Interviewer: An arginine stands on a helix of our target, a DUF4143 domain-containing protein from Actinomycetes, with another a turn away and a strand alongside.

The target sequence is MDVILENRQRQVVAIEVKAASTVRSDDFTGLRRVADRLGDDLIAGIVLYTGTSTLPFGDRMRAVPVSALWQL

The starting nanobody, numbered sequentially along its chain, is QVQLQESGGGLVQAGGSLRLSCAVSGSSVSEFVVDWYRQAPGKQRELVASLDRGGNTEYADSVKGRFTITRDNAKNTVYLQMNSLKPEDTAVYYCHAYRRPEGRGRIVLAYWGQGTQVTVSS

Structure prediction before any mutation:
Amino acid sequence: MDVILENRQRQVVAIEVKAASTVRSDDFTGLRRVADRLGDDLIAGIVLYTGTSTLPFGDRMRAVPVSALWQL
Amino acid sequence: QVQLQESGGGLVQAGGSLRLSCAVSGSSVSEFVVDWYRQAPGKQRELVASLDRGGNTEYADSVKGRFTITRDNAKNTVYLQMNSLKPEDTAVYYCHAYRRPEGRGRIVLAYWGQGTQVTVSS
Repeated sequence: MDVILENRQRQVVAIEVKAASTVRSDDFTGLRRVADRLGDDLIAGIVLYTGTSTLPFGDRMRAVPVSALWQL
Repeated sequence: QVQLQESGGGLVQAGGSLRLSCAVSGSSVSEFVVDWYRQAPGKQRELVASLDRGGNTEYADSVKGRFTITRDNAKNTVYLQMNSLKPEDTAVYYCHAYRRPEGRGRIVLAYWGQGTQVTVSS
């Protein structure tokens, strides 16, 4: 999924920042609740972290290196 | 920047009470949906209480009738009043906050506090 937002109606990306090099499924508990509340309007839930790999965490959820923001 | 800081945790006897605080800096607390979560050792993080912008609340069944979430806009703080505490309430408690999105193509930032330990002894 492309993190860069397209110009689409009612599309939301929810982002959390974690100052750590590791991410666990429990780090997504808040974003999963946001997804439940927003339904299909949420297209991605992202934890930005200080690790090096983009990692999937289930439906629409992924951990993304904060360094990825500087490579655009 | 928006930050959440929890306080008020500690050691308490079963049947006792504690009030947790989630102080918001960098924005008005009134703009957020604020949730309290807890995580006991070896367990998944679970929702405890929720307070939306309109003042509507939601509670986990395990705490309903014992815990109350409130907001004080003048102090920019959300509280979790915890009464009739039981040993199974022992956990690290976290506040989580986000604004509901308005308009199209919006980015929603969500925030966690650092957590505060609550220990209930029998």

What lies at the interface?

Designer: The target's R33 and R37 face the binder's CDR1 and CDR2, while CDR3 pairs with the strand around target V13 and I15. All structures and binding effects here come from computation, not measurement.

Interviewer: Does the first step, S50R+H96F, loosen the binder's hold?

Designer: Yes, the predicted hold is far weaker, with no reliable placement. In CDR2, S50 hydrogen-bonds to both target arginines, which could repel another arginine. In CDR3, H96 hydrogen-bonds to target E16, which phenylalanine cannot do. Either substitution could be responsible.

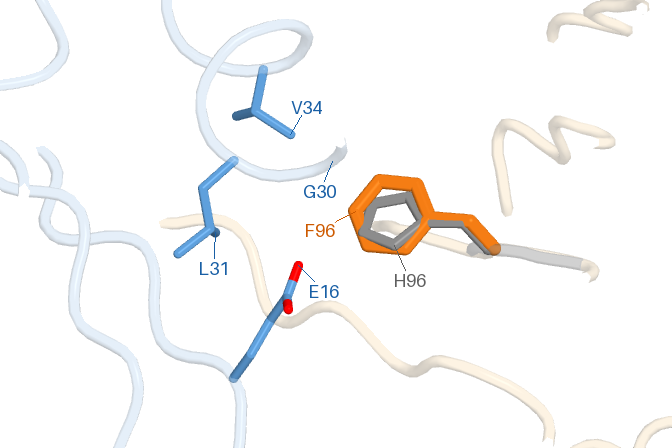
H96F near target E16 and G30, with the old side chain gray, the new one orange and target residues blue. Here and below, any dashes link polar atoms that lie close in one sampled model; the description keeps to bonds found in a majority of the models.

Interviewer: Is binding preserved, improved or reduced by G105I?

Designer: Reduced, in the prediction, and the pose becomes uncertain. This CDR3 glycine makes a backbone hydrogen bond with target Q11, and a branched side chain may disturb that geometry.

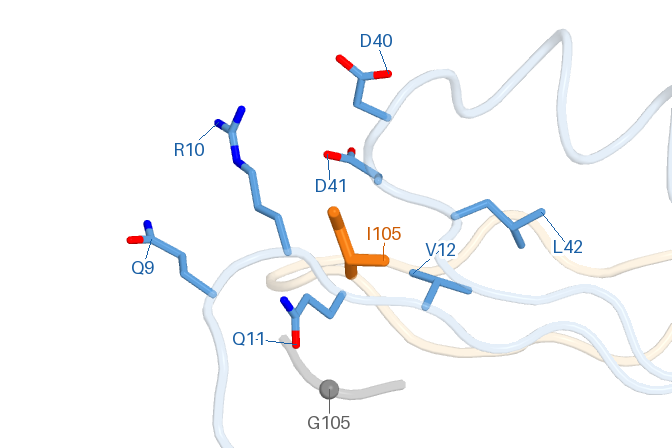
G105I near target Q9, Q11 and V12.

Interviewer: Can D35P+V108I be regarded as beneficial?

Designer: No, it is predicted to be very detrimental, with no settled pose. Proline removes the salt bridges from CDR1's D35 to both target arginines. V108, in CDR3, rests against target V12 and A14. Isoleucine is the milder change, but the pair cannot be separated.

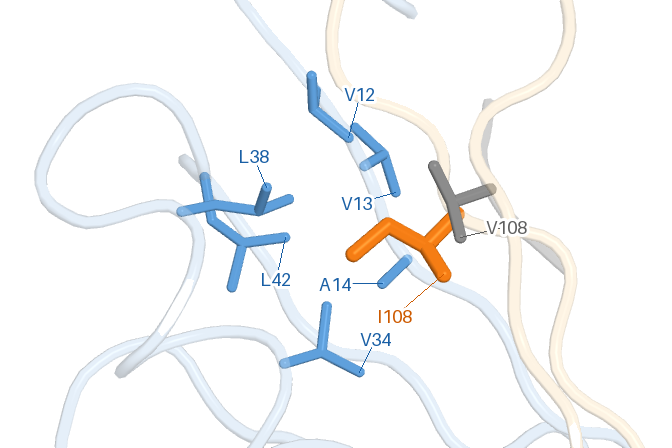
V108I near target V12, A14 and L38.

Interviewer: Would ordering D35N+R104Y give me a better binder?

Designer: No, expect a far worse one, without a dependable pose. R104, in CDR3, only grazes target R8, Q9 and R10, so I suspect the loss of D35's charge.

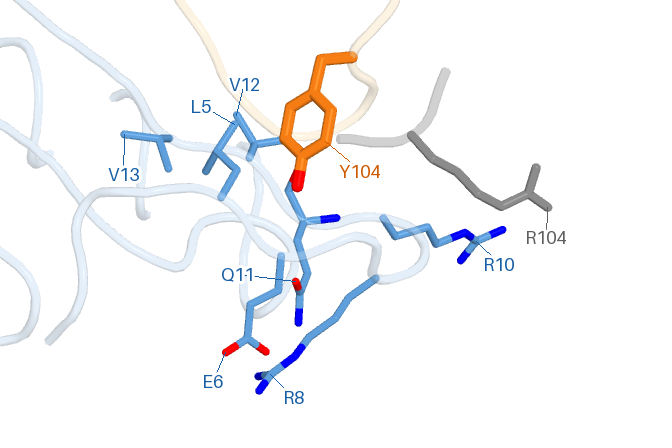
R104Y near target R8 and R10.

Interviewer: Does D35S weaken the hold?

Designer: Yes, the modelled hold falls sharply and the placement is unclear. This isolates binder position 35: a neutral hydroxyl apparently cannot replace the carboxylate that meets target R33 and R37.

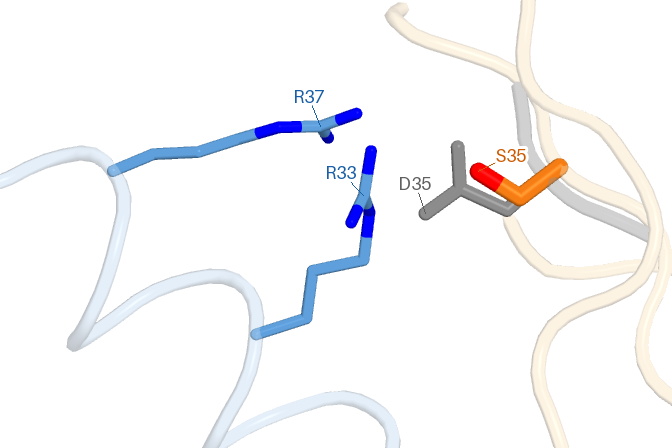
D35S near target R33 and R37.

Interviewer: How does binding fare with V33E?

Designer: It improves in the prediction, making this the baseline. The CDR1 valine hardly reaches target R37, whereas glutamate forms a salt bridge with it. That seems to outweigh binder Y98 losing its hydrogen bond to the same arginine.

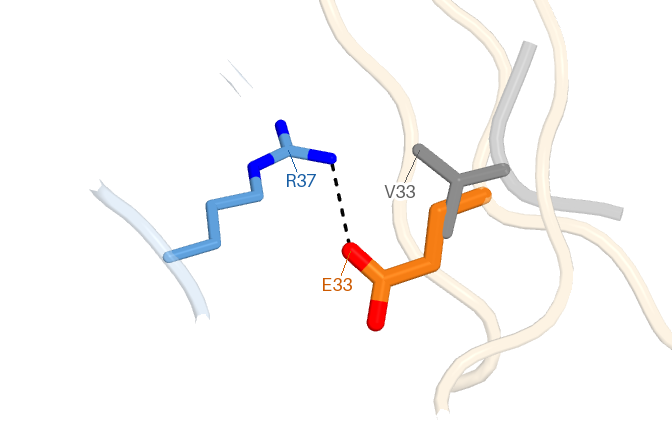
V33E near target R37.

Interviewer: Is D35E+E58L beneficial for engagement?

Designer: No, the computed effect is severely detrimental, with no trustworthy pose. Glutamate keeps D35's charge but may be too long, while leucine removes the salt bridge from CDR2's E58 to target R33. Either could matter.

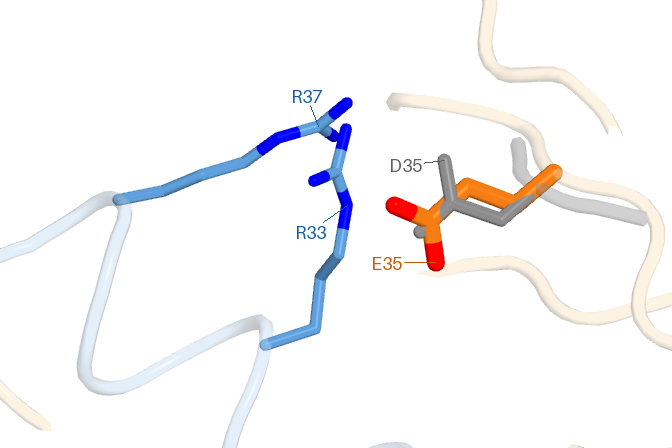
D35E near target R33 and R37.

Interviewer: Would E58W+I107H be a better binder to order?

Designer: No, it is predicted to be much worse, and its placement is unresolved. The bridge to target R33 again loses its acid, and a polar ring replaces CDR3's I107 against hydrophobic target I15. Both are plausible costs.

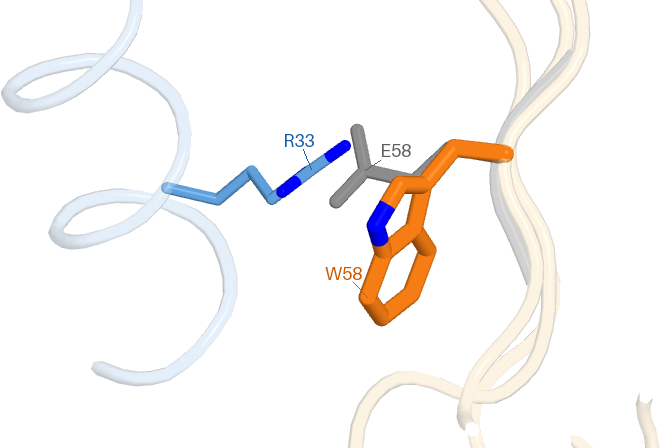
E58W near target R33.

Interviewer: Does P101A+R106G reduce the hold?

Designer: No, the predicted hold is firmer, and the pair joins the baseline. Both lie in CDR3. Alanine gives up proline's contacts with target V12 and L38, while glycine loses arginine's contact with target Q9 but keeps the backbone bond to V13.

Elsewhere, binder D52 gains a salt bridge to target R37 and binder W112 settles against E16, though binder S50 and Y98 let go of R37, and L109 of I15. Perhaps a more flexible loop lets the binder reseat, but neither substitution can take sole credit.

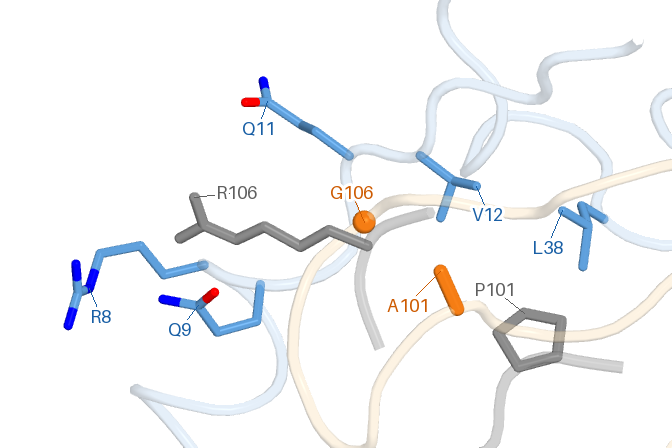
R106G+P101A near target Q9, V12 and L38.

Interviewer: Is binding preserved, improved or reduced after G105P+V108I?

Designer: Improved, as modelled, and both are carried forward. I108 keeps valine's contacts with target V12 and A14 and its backbone bonds to V13 and I15, and also reaches L38. The glycine has no stable contact by now, and proline only brushes target Q9 and V12. Better hydrophobic filling or a stiffer loop could explain the gain.

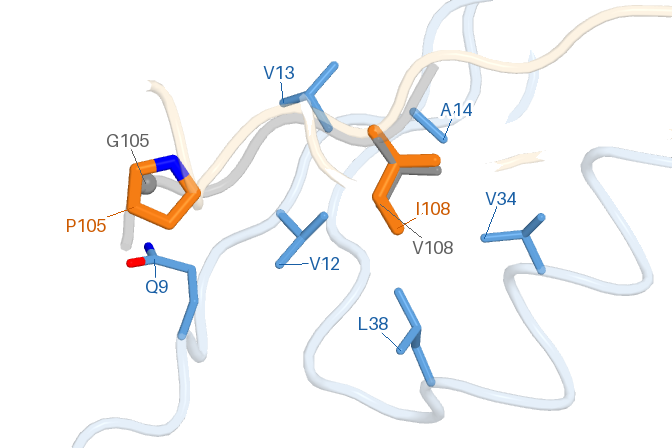
V108I+G105P near target V12, A14 and L38.

Interviewer: Can P105D+I107V be considered beneficial?

Designer: No, it is predicted to be detrimental. Aspartate finds no lasting partner, and valine only skims target V13 and I15, where isoleucine sits snugly on I15. Binder Y98 regains its hydrogen bond to target R37, apparently without compensating.

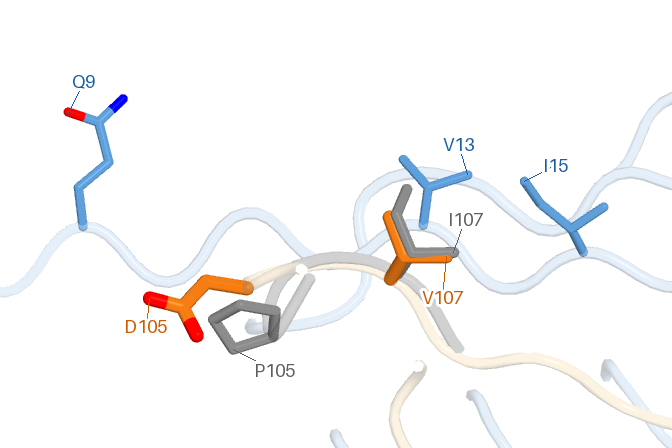
I107V+P105D near target Q9, V13 and I15.

Interviewer: Would ordering I108H+Y111W get me a better binder?

Designer: No, a far worse one by prediction, with no convincing pose. Histidine probably suits the hydrophobic patch of target V12, A14 and L38 poorly. CDR3's Y111 scarcely meets target E16, though tryptophan's bulk could also contribute.

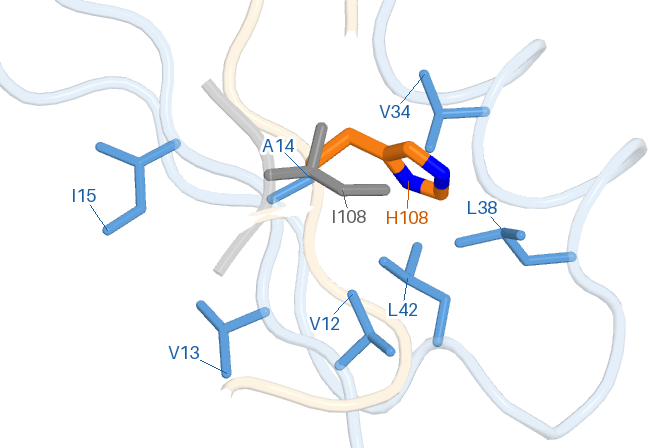
I108H near target V12, A14 and L38.

Interviewer: Does S50R on its own loosen the hold?

Designer: Yes, the computed hold drops steeply and the pose is doubtful. Serine hydrogen-bonds to target R33, and arginine probably brings crowding and repulsion there. It could account for the first step's result by itself.

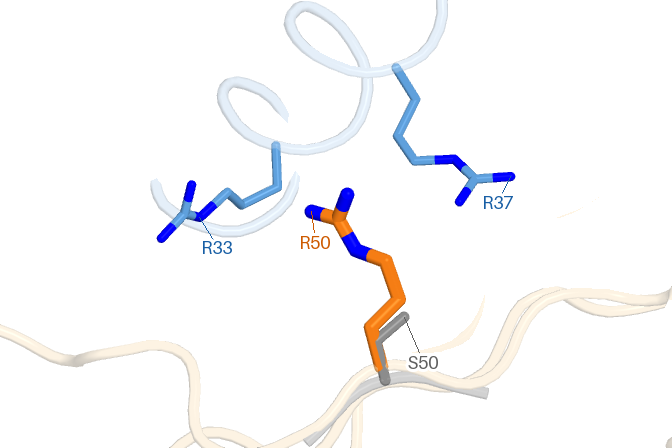
S50R near target R33 and R37.

Interviewer: What happens to binding with H96T+I108V?

Designer: It is greatly reduced in the model, with no clear placement. Threonine may be too short to replace histidine's bond to target E16 and contact with G30. Valine gives back the reach to target L38, but earlier baselines accommodate it, so I suspect H96T more.

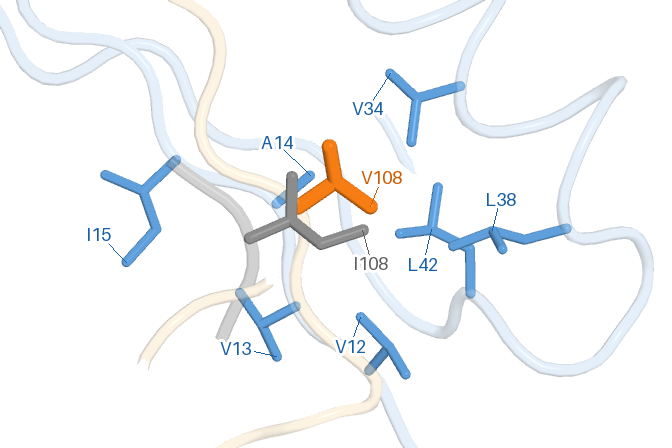
I108V near target V12, A14 and L38.

Interviewer: Is E33D+A110I beneficial?

Designer: No, it is predicted to be strongly detrimental. The baseline's E33 bridges both target arginines, while the shorter aspartate reaches only R37. Isoleucine in CDR3 keeps the backbone bond to target I15 and adds contacts with L31 and V34.

Binder H96, Y98 and I108 also gain contacts, but framework Q39, R45 and L47 lose theirs with target D26, T29 and R33, respectively. The added bulk may tilt the binder, though the shorter acid could matter too.

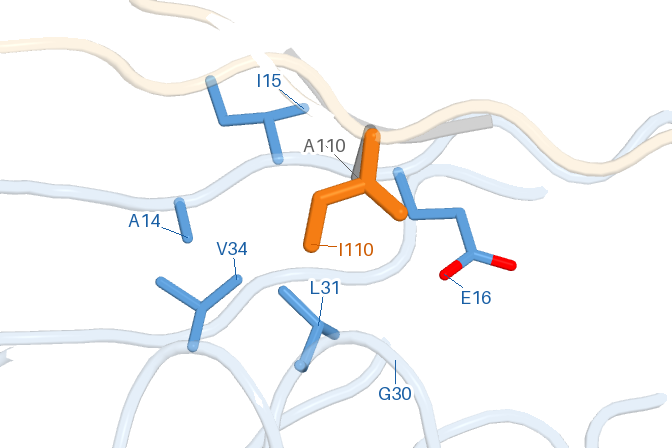
A110I near target E16, L31 and V34.

Interviewer: Would I get a better binder by ordering I107V alone?

Designer: No, expect a roughly equivalent one, so the baseline keeps isoleucine. The lighter touch on target I15 seems to cost little, which points to P105D as the main liability in their earlier pairing.

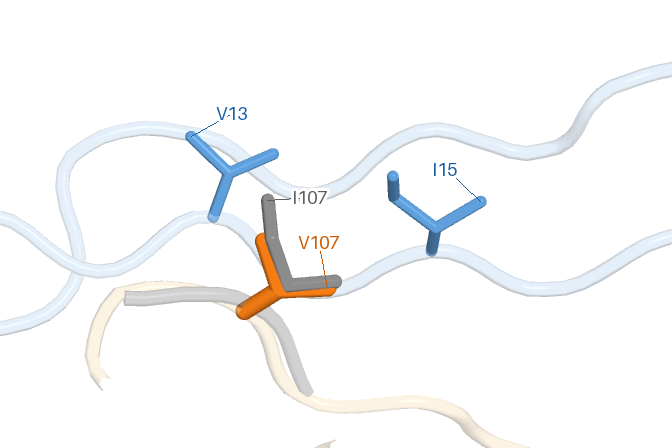
I107V near target V13 and I15.

Interviewer: Does S50L+G106S reduce the hold?

Designer: Yes, the predicted hold is much weaker, with the pose left uncertain. Leucine cannot make S50's hydrogen bond to target R33. Serine might constrain the loop where G106 pairs with target V13, but the effects are not separated.

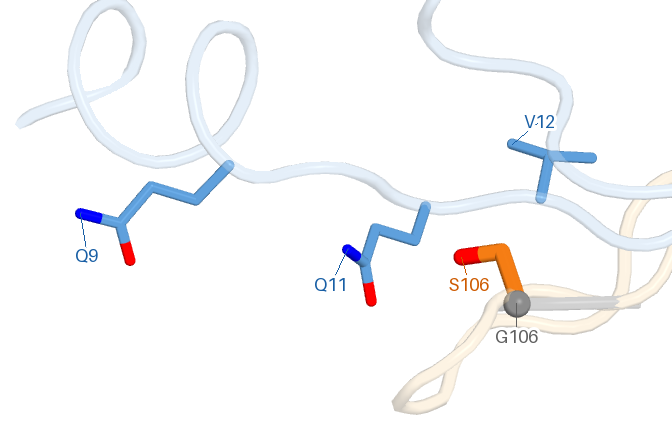
G106S near target Q9, Q11 and V12.

Interviewer: Is binding preserved, improved or reduced following R100V+Y111R?

Designer: Reduced, according to the model. Both CDR3 positions are marginal: the light contact at 100 moves from target Q9, V12 and L38 to R10, and 111 still just grazes target E16. Binder P105 gains a backbone bond to target R10, while I107 slips off I15. These contacts do not clearly explain the decline.

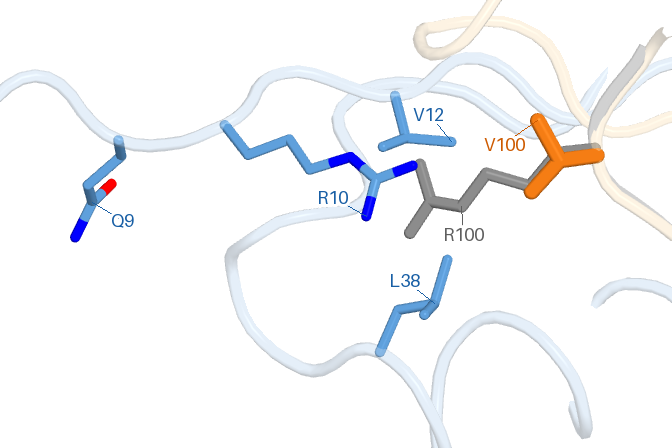
R100V near target Q9, R10, V12 and L38.

Interviewer: Which design comes out best?

Designer: The one carrying V33E+P101A+G105P+R106G+V108I. It is predicted to bind far better than the start, with a confidently modelled interface.

Its sequence is QVQLQESGGGLVQAGGSLRLSCAVSGSSVSEFEVDWYRQAPGKQRELVASLDRGGNTEYADSVKGRFTITRDNAKNTVYLQMNSLKPEDTAVYYCHAYRRAEGRPGIILAYWGQGTQVTVSS

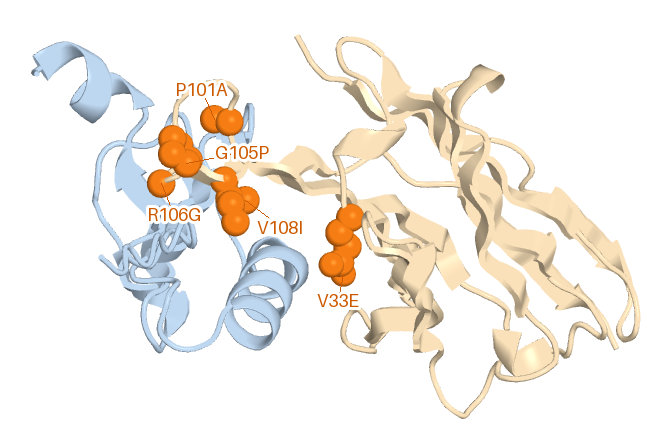
The final complex, with the target pale blue, the binder pale orange and side chains that differ from the start as orange spheres.

Interviewer: What does this target want from a binder?

Designer: The predictions favor acids around its arginines. Binder E33 bridges both, D35 and E58 meet target R33, and D52 meets R37, with a small polar S50 among them.

They also favor a CDR3 that pairs with the target's strand through the backbones of G106, I108 and A110. Binder I108 suits the patch of target V12, A14 and L38, position 107 takes isoleucine or valine, and the preceding loop does well with A101 and P105. Binder H96 and W112 hydrogen-bond to target E16, Y98 covers target V34, and framework Y37, Q39 and L47 support the contact along the helix.

The predictions argue against neutralizing binder D35 or putting arginine at 50. Less certainly, since these come from paired substitutions, they discourage replacing E58 or H96, aspartate at 105, histidine at 108 and extra bulk at 110.